Designing a minibinder against a GreA/GreB C-terminal domain protein

The target is a transcription elongation factor GreA/GreB C-terminal domain-containing protein from Bdellovibrionota.

Target sequence: MDDHIILVTKKDLLRISHVLSFQGSDEFESLELELDRAKVLENDCVPADLVTMNSKFQFLNLQDDKEMTISLVYPSDSNFAEGKISVLAPLGSALLGLRVGQSINWMFPDGQTKTLKITRMLYQPEESEDWHL

Starting binder sequence: SIREKVLEKFKEGEEIAKKKSAKIYRIYKKLYDVYMKKYKKANDEELEELLREFEGDMAYLLKIANN

Backbone model:
């Protein structure tokens, strides 16, 4: 039913894979599977509205109409108070590689399914040419 | 030719990735799809760039494998 094929930059694929190589457990099997199925993009083919690493964007939980603004970051940059959510966290993993307007169904461990929709891209390193990030 | 050299390097990279692990090989295959799309449309200068990019990516992939 749901399209689980996300877009990911080549840079992000390699860096996320590197981070995952230190984890040594099955805890991140879902993210590994997502990356395994992902369509990989070159730097010059990145849509400006794509959720990439270090991007800042808004998403809507369609079940309760709550909107959140977050940045998707690597674990060492995680900071809940600043809205910086790790790509290894379940929420971060679910949002990686979506584009504005796309929704996914994401099942919580308790079996509840929530629909998350990307509504706005606020900052994307690739669009801003911030290649160091 | 540069075209033949690039394909030879892709084959060498595949064998290296296979020897490391199933996980590394799956990552390599995803990169390979990107490289082949570029390869098919590239002129000689772009192929030289692609080869440099490939070598850098393989070095990083091997770093991942070494963990």
């Amino acid at each position: 039913m749901d399209d689980h094929i996300i877009l990911v930059t080549k840079k992000d694929l390699l860096r996320i894979s590197h981070v995952l190589s230190f984890q040594g457990s099955d805890e991140f099997e879902s993210l590994e599977l997502e990356l395994d199925r992902a369509k990989v993009l070159e730097n010059d083919c990145v849509p400006a509205d794509l959720v990439t690493m270090n991007s800042k964007f808004q998403f809507l939980n369609l079940q309760d109409d709550k909107e959140m603004t977050i940045s998707l970051v690597y674990p060492s940059d995680s900071n809940f108070a600043e809205g910086k959510i790790s790509v290894l966290a379940p929420l971060g993993s679910a949002l990686l590689g979506l584009r504005v307007g796309q929704s996914i169904n994401w099942m919580f461990p308790d079996g509840q399914t929530k629909t998350l929709k990307i509504t706005r891209m606020l900052y994307q390193p690739e669009e801003s040419e911030d290649w160091h990030l | 030719s540069i075209r033949e050299k690039v394909l030879e390097k892709f084959k060498e990279g595949e064998e290296i990735a296979k020897k490391k692990s199933a996980k590394i090989y799956r990552i390599y295959k995803k990169l390979y799809d990107v490289y082949m799309k570029k390869y098919k449309k590239a002129n000689d200068e772009e192929l030289e760039e692609l080869l440099r990019e490939f070598e850098g990516d393989m070095a990083y992939l091997l770093k991942i494998a070494n963990n």

All structures and effects on binding are computed estimates that have not been tested by experiment.

Once R26K+Y60K is made in the starting binder, the predicted interaction with the target is severely undermined. In the parent, R26 on helix 2 forms a salt bridge with target D36, while Y60 on helix 3 lies against target L14, R15 and H18 and hydrogen bonds to the histidine. The variant has no reliable bound structure. Lysine at 60 may be repelled by target R15, but the two mutations cannot be judged separately.

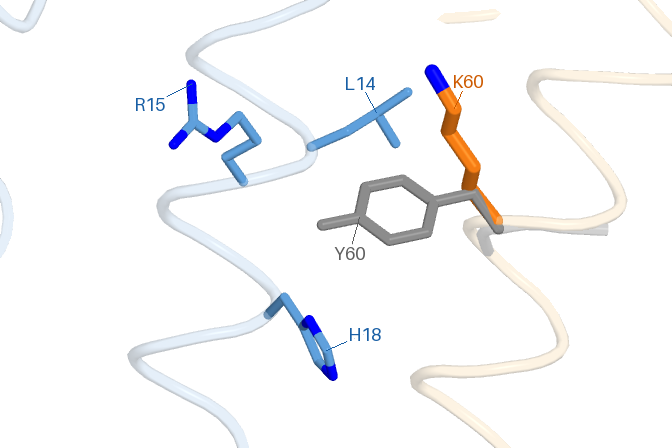
Y60K laid onto the parent's pose near target L14, R15 and H18, with the old side chain gray, the new one orange and target residues blue. Throughout, dashed lines are the polar contacts of just the one model drawn; only those that persist from model to model count as bonds in the text.

Predicted affinity after K23E is greatly reduced. Binder K23, on helix 2, pairs with target E32, and with glutamate in its place the complex cannot be modeled with confidence. Reversing the charge probably turns an attraction into a repulsion.

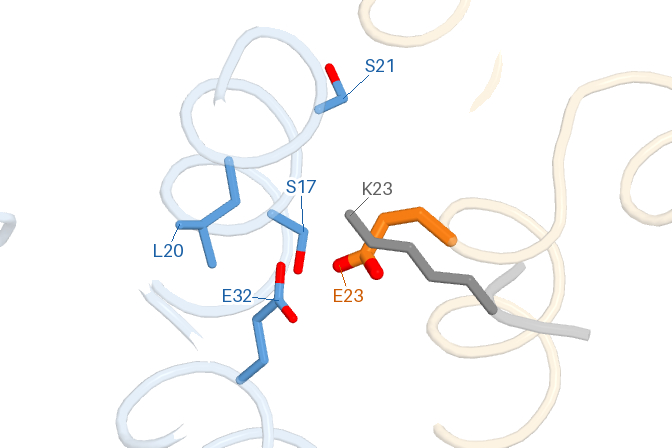
K23E with target S17, L20, S21 and E32.

Introduced into helix 3, E53I+I64M gives a much lower predicted affinity. Isoleucine at 53 gives up a salt bridge to target K10 and only grazes it. Methionine at 64 keeps the contacts with target S17 and H18 but loses L14. Binder D57 also leaves target L14, and binder Y60 leaves target R15, so the cost may be spread along the helix.

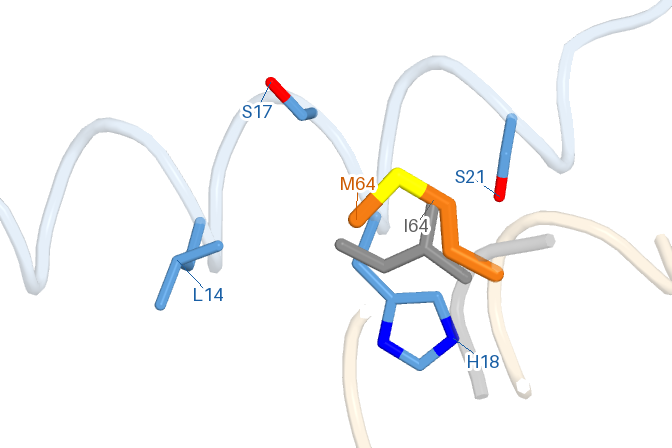
I64M with target L14, S17, H18 and S21.

With Y60I, the modeled interaction is strengthened. Isoleucine keeps only the contact with target L14, giving up R15 and the hydrogen bond to H18. Elsewhere, binder Y35 now packs against target K10 and hydrogen bonds to it, while binder D57 stops packing there. A compact hydrophobic side chain may suit the leucine and let the helices settle differently. This design becomes the parent.

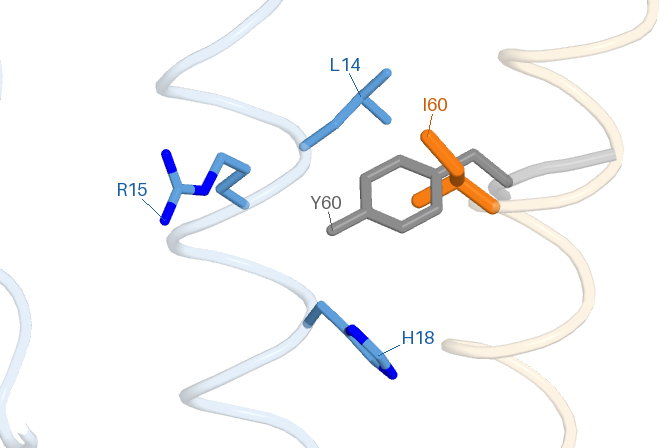
Y60I with target L14, R15 and H18.

Affinity after I27H+K30V, both on helix 2, is predicted to fall sharply. In the parent, I27 lightly touches target L13, L14 and S17. Binder K30 lies along target L13, D36 and V40 and hydrogen bonds to the backbone of D36 and A38. No dependable pose emerges for the variant. Valine cannot make those bonds and histidine brings polarity near two leucines, so either could be responsible.

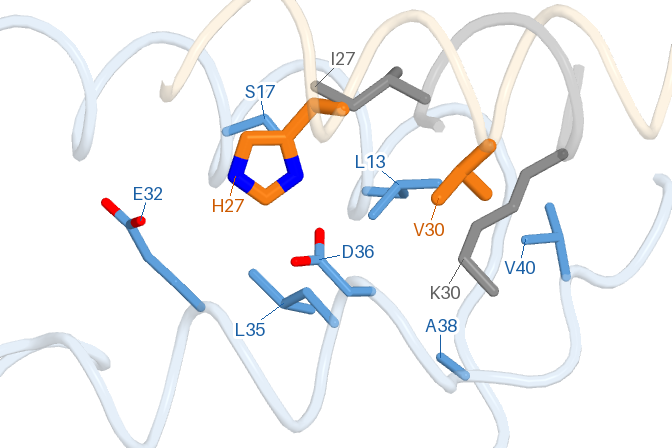
I27H+K30V with target L13, S17, E32, L35, D36, A38 and V40.

Introduced into helix 2, Y35N+K37E improves the predicted affinity. Asparagine keeps the tyrosine's hydrogen bond to target K10 without packing against it. Binder K37 had no lasting contact, and the glutamate only brushes target E42. Meanwhile, binder E53 gains packing against target K10 and a hydrogen bond to N43. Removing the ring may make room for this, although neither mutation is tested alone. Both are carried into the new parent.

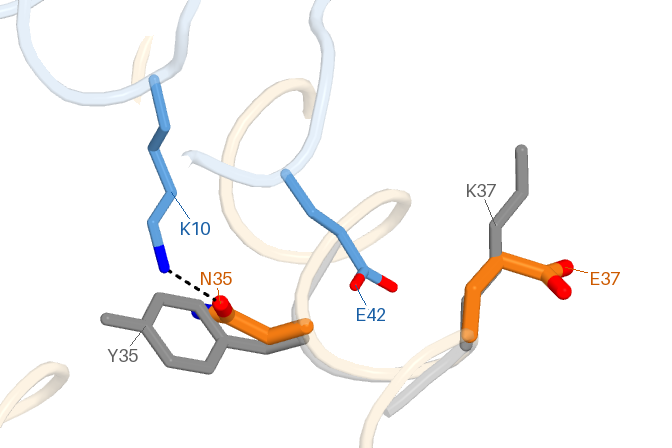
Y35N+K37E with target K10 and E42.

Once R26A+K63H is made, the computed interaction is much weaker. Alanine at 26 loses the salt bridge to target D36, whereas histidine at 63, on helix 3, rests against target H18 as the lysine did. Binder E53 also stops packing against target K10. The missing salt bridge is a plausible cause, but the histidine may contribute.

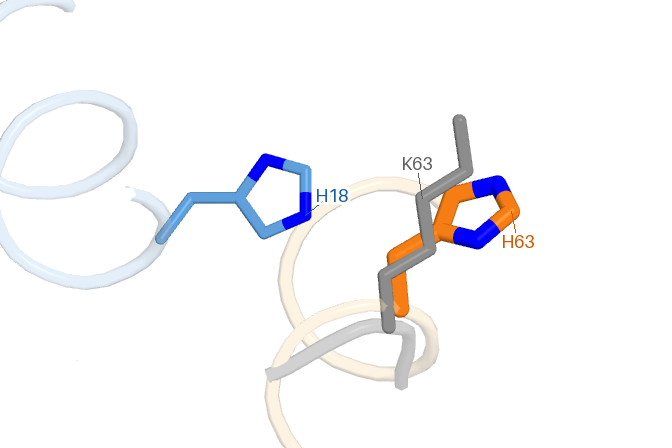
K63H with target H18.

Predicted affinity after L31F+K38R, both on helix 2, is far lower. Phenylalanine adds target L13 to the leucine's contacts with K10 and L14. Arginine still lies against target E42, but loses the lysine's backbone hydrogen bond to it and the salt bridge to D44, and brings its positive charge near target K10. Binder D57 regains packing on that lysine, while binder E53 loses its bond to target N43. Crowding and repulsion could both outweigh the added contacts.

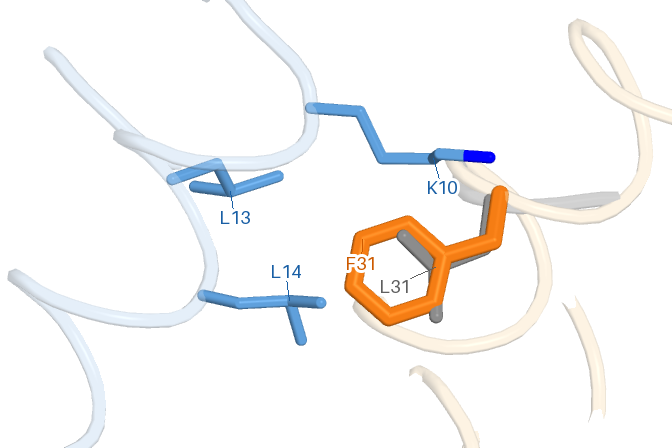
L31F with target K10, L13 and L14.

Introduced together, L31Q+D57H severely compromises the predicted affinity. Both parent residues touch target L14; L31 also packs against target K10, and D57, on helix 3, forms a salt bridge with it. The variant's placement is uncertain. Losing a hydrophobic side chain and a negative charge at once probably leaves this patch poorly matched.

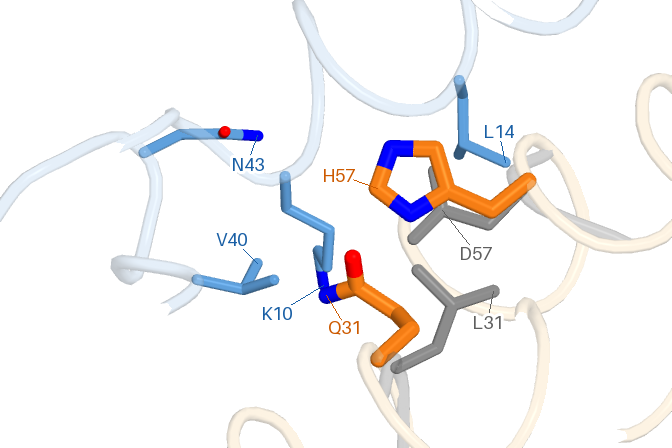
L31Q+D57H laid onto the parent's pose near target K10, L14, V40 and N43.

Once R26V+K38V is made, the modeled interaction is weakened. Valine at 26 scarcely reaches target D36. Valine at 38 still touches target E42 but lacks the backbone hydrogen bond to it and the salt bridge to D44. Helix 2 thus loses two charge pairs with the target's acidic residues, a likely reason for the decline.

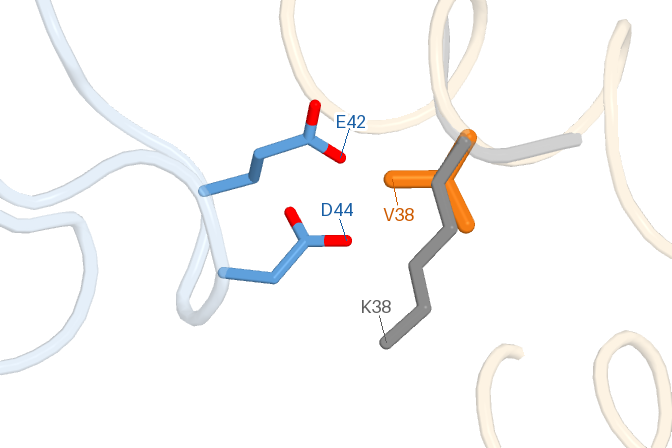
K38V with target E42 and D44.

Affinity after I64E is predicted to drop steeply. The isoleucine packs against target S17 and H18, whereas glutamate finds no stable partner, and the binder shifts. Its K23 and I24 gain contacts around target S21, Q23 and E32, but its V34 leaves target V40 and E42, and its N35 loses the bond to target K10. Nonpolar packing at 64 appears to help hold the whole binder in position.

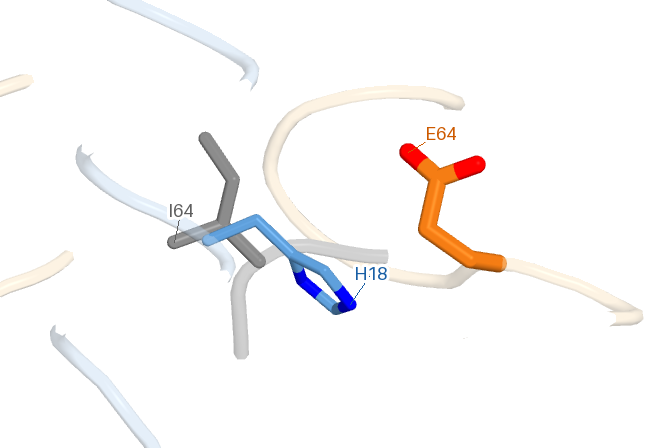
I64E near target H18, with the parent laid onto the variant's pose.

Introduced alone, K30I lowers the predicted affinity. Isoleucine retains target V40 but loses L13, D36 and both hydrogen bonds to the target backbone. Renewed packing of binder D57 against target K10 does not compensate. Lysine seems suited here because its long hydrocarbon stem covers nonpolar surface while its amino group reaches backbone carbonyls.

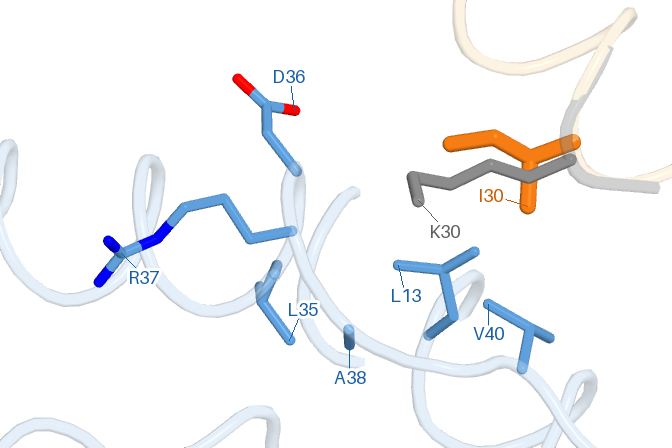
K30I with target L13, L35, D36, R37, A38 and V40.

With L31V+G56E, the predicted interaction grows stronger. Valine keeps the contacts with target K10 and L14, and position 56 stays clear of the target before and after. Binder D57 gains packing against target K10, while binder K30 loses its bond to target A38. The contacts do not clearly explain the gain: valine may fit more comfortably, or replacing glycine may stabilize helix 3. Both mutations pass into the new parent.

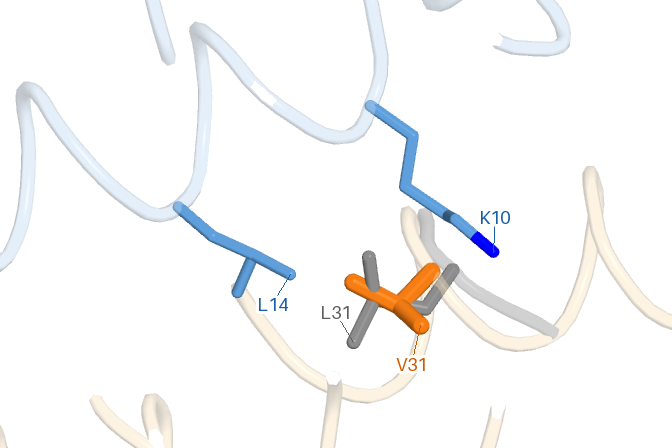
L31V with target K10 and L14.

Computed affinity after K41P+K63I is greatly reduced. Proline at 41 removes a salt bridge to target E42 and may distort helix 2, while isoleucine at 63 maintains contact with target H18. Binder K30 and K38 recover hydrogen bonds with target A38 and E42, respectively, but binder V34 loses contact with target K10. Proline is the more obvious suspect, though its effect is not isolated.

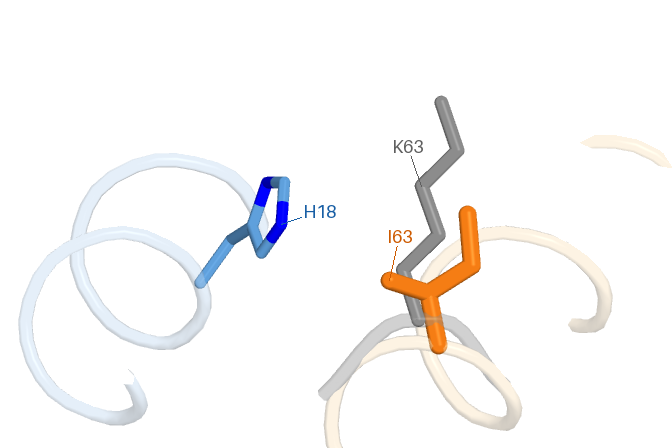
K63I with target H18.

Introduced into the binder, I64V leaves the predicted affinity about the same. Valine packs against target S17 and H18 as isoleucine does, and binder L61 gains a contact with target L14. A slightly smaller branched side chain apparently serves equally well. The parent, with I64, is retained.

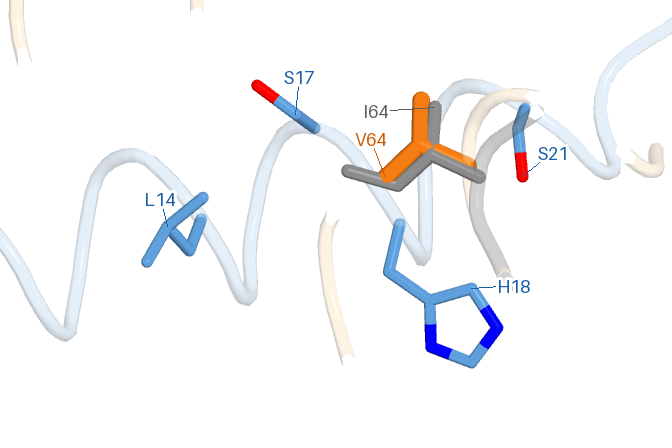
I64V with target L14, S17, H18 and S21.

Once D57V is made, the modeled interaction is badly undermined. Valine keeps the contact with target L14 but loses both the packing and the salt bridge with K10. Binder V34 and E53 also stop packing against that lysine, and E53 trades its hydrogen bond to target N43 for simple contact. New contacts from binder I27 to target L13 and S17 do not make up the loss. The aspartate appears to organize the interactions around target K10.

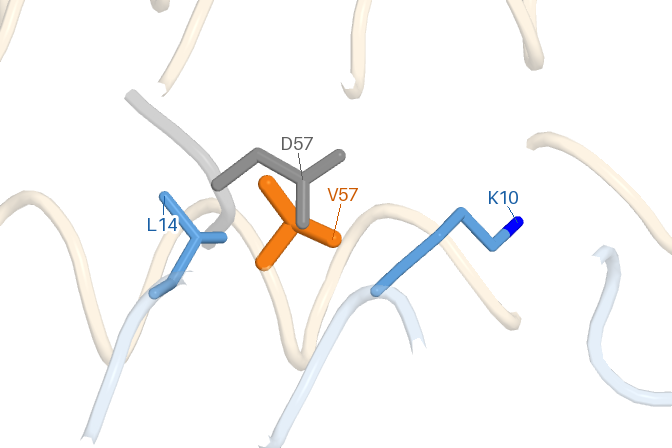
D57V with target K10 and L14.

The best design carries L31V+Y35N+K37E+G56E+Y60I. Its interface is modeled with confidence, and it is predicted to bind far better than the starting binder.

Final binder sequence: SIREKVLEKFKEGEEIAKKKSAKIYRIYKKVYDVNMEKYKKANDEELEELLREFEEDMAILLKIANN

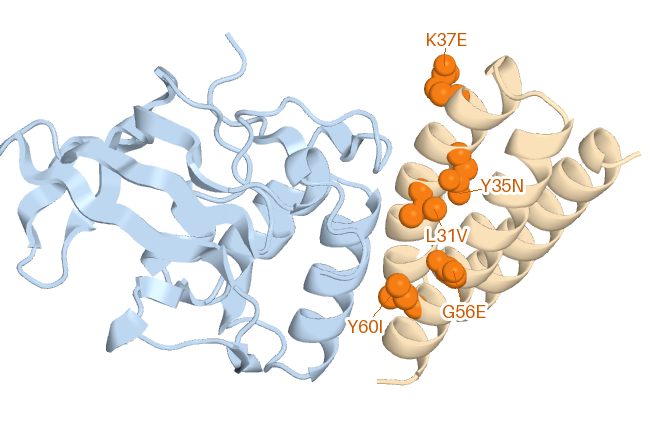
The final complex, with the target pale blue, the binder pale orange and side chains that differ from the start as orange spheres.

The predictions favor a binder that surrounds target K10 with acidic and polar partners, above all D57, together with E53 and N35. Beside them, modest hydrophobic side chains suit the target helix: V31 and I60 on L14, and isoleucine or valine at 64 on S17 and H18. Binder V34 covers target V40, and binder N67 meets target S21 and F22.

Along helix 2, the models favor long, positively charged side chains: K23 toward target E32, R26 toward D36, K38 toward D44, K41 toward E42, and K30 reaching the backbone at D36. They disfavor an acid at 23 or 64, isoleucine at 30 and loss of the charge at 57. Phenylalanine or glutamine at 31, short side chains at 26, proline at 41 and replacements of K63 also warrant caution, although each is tested only alongside another mutation.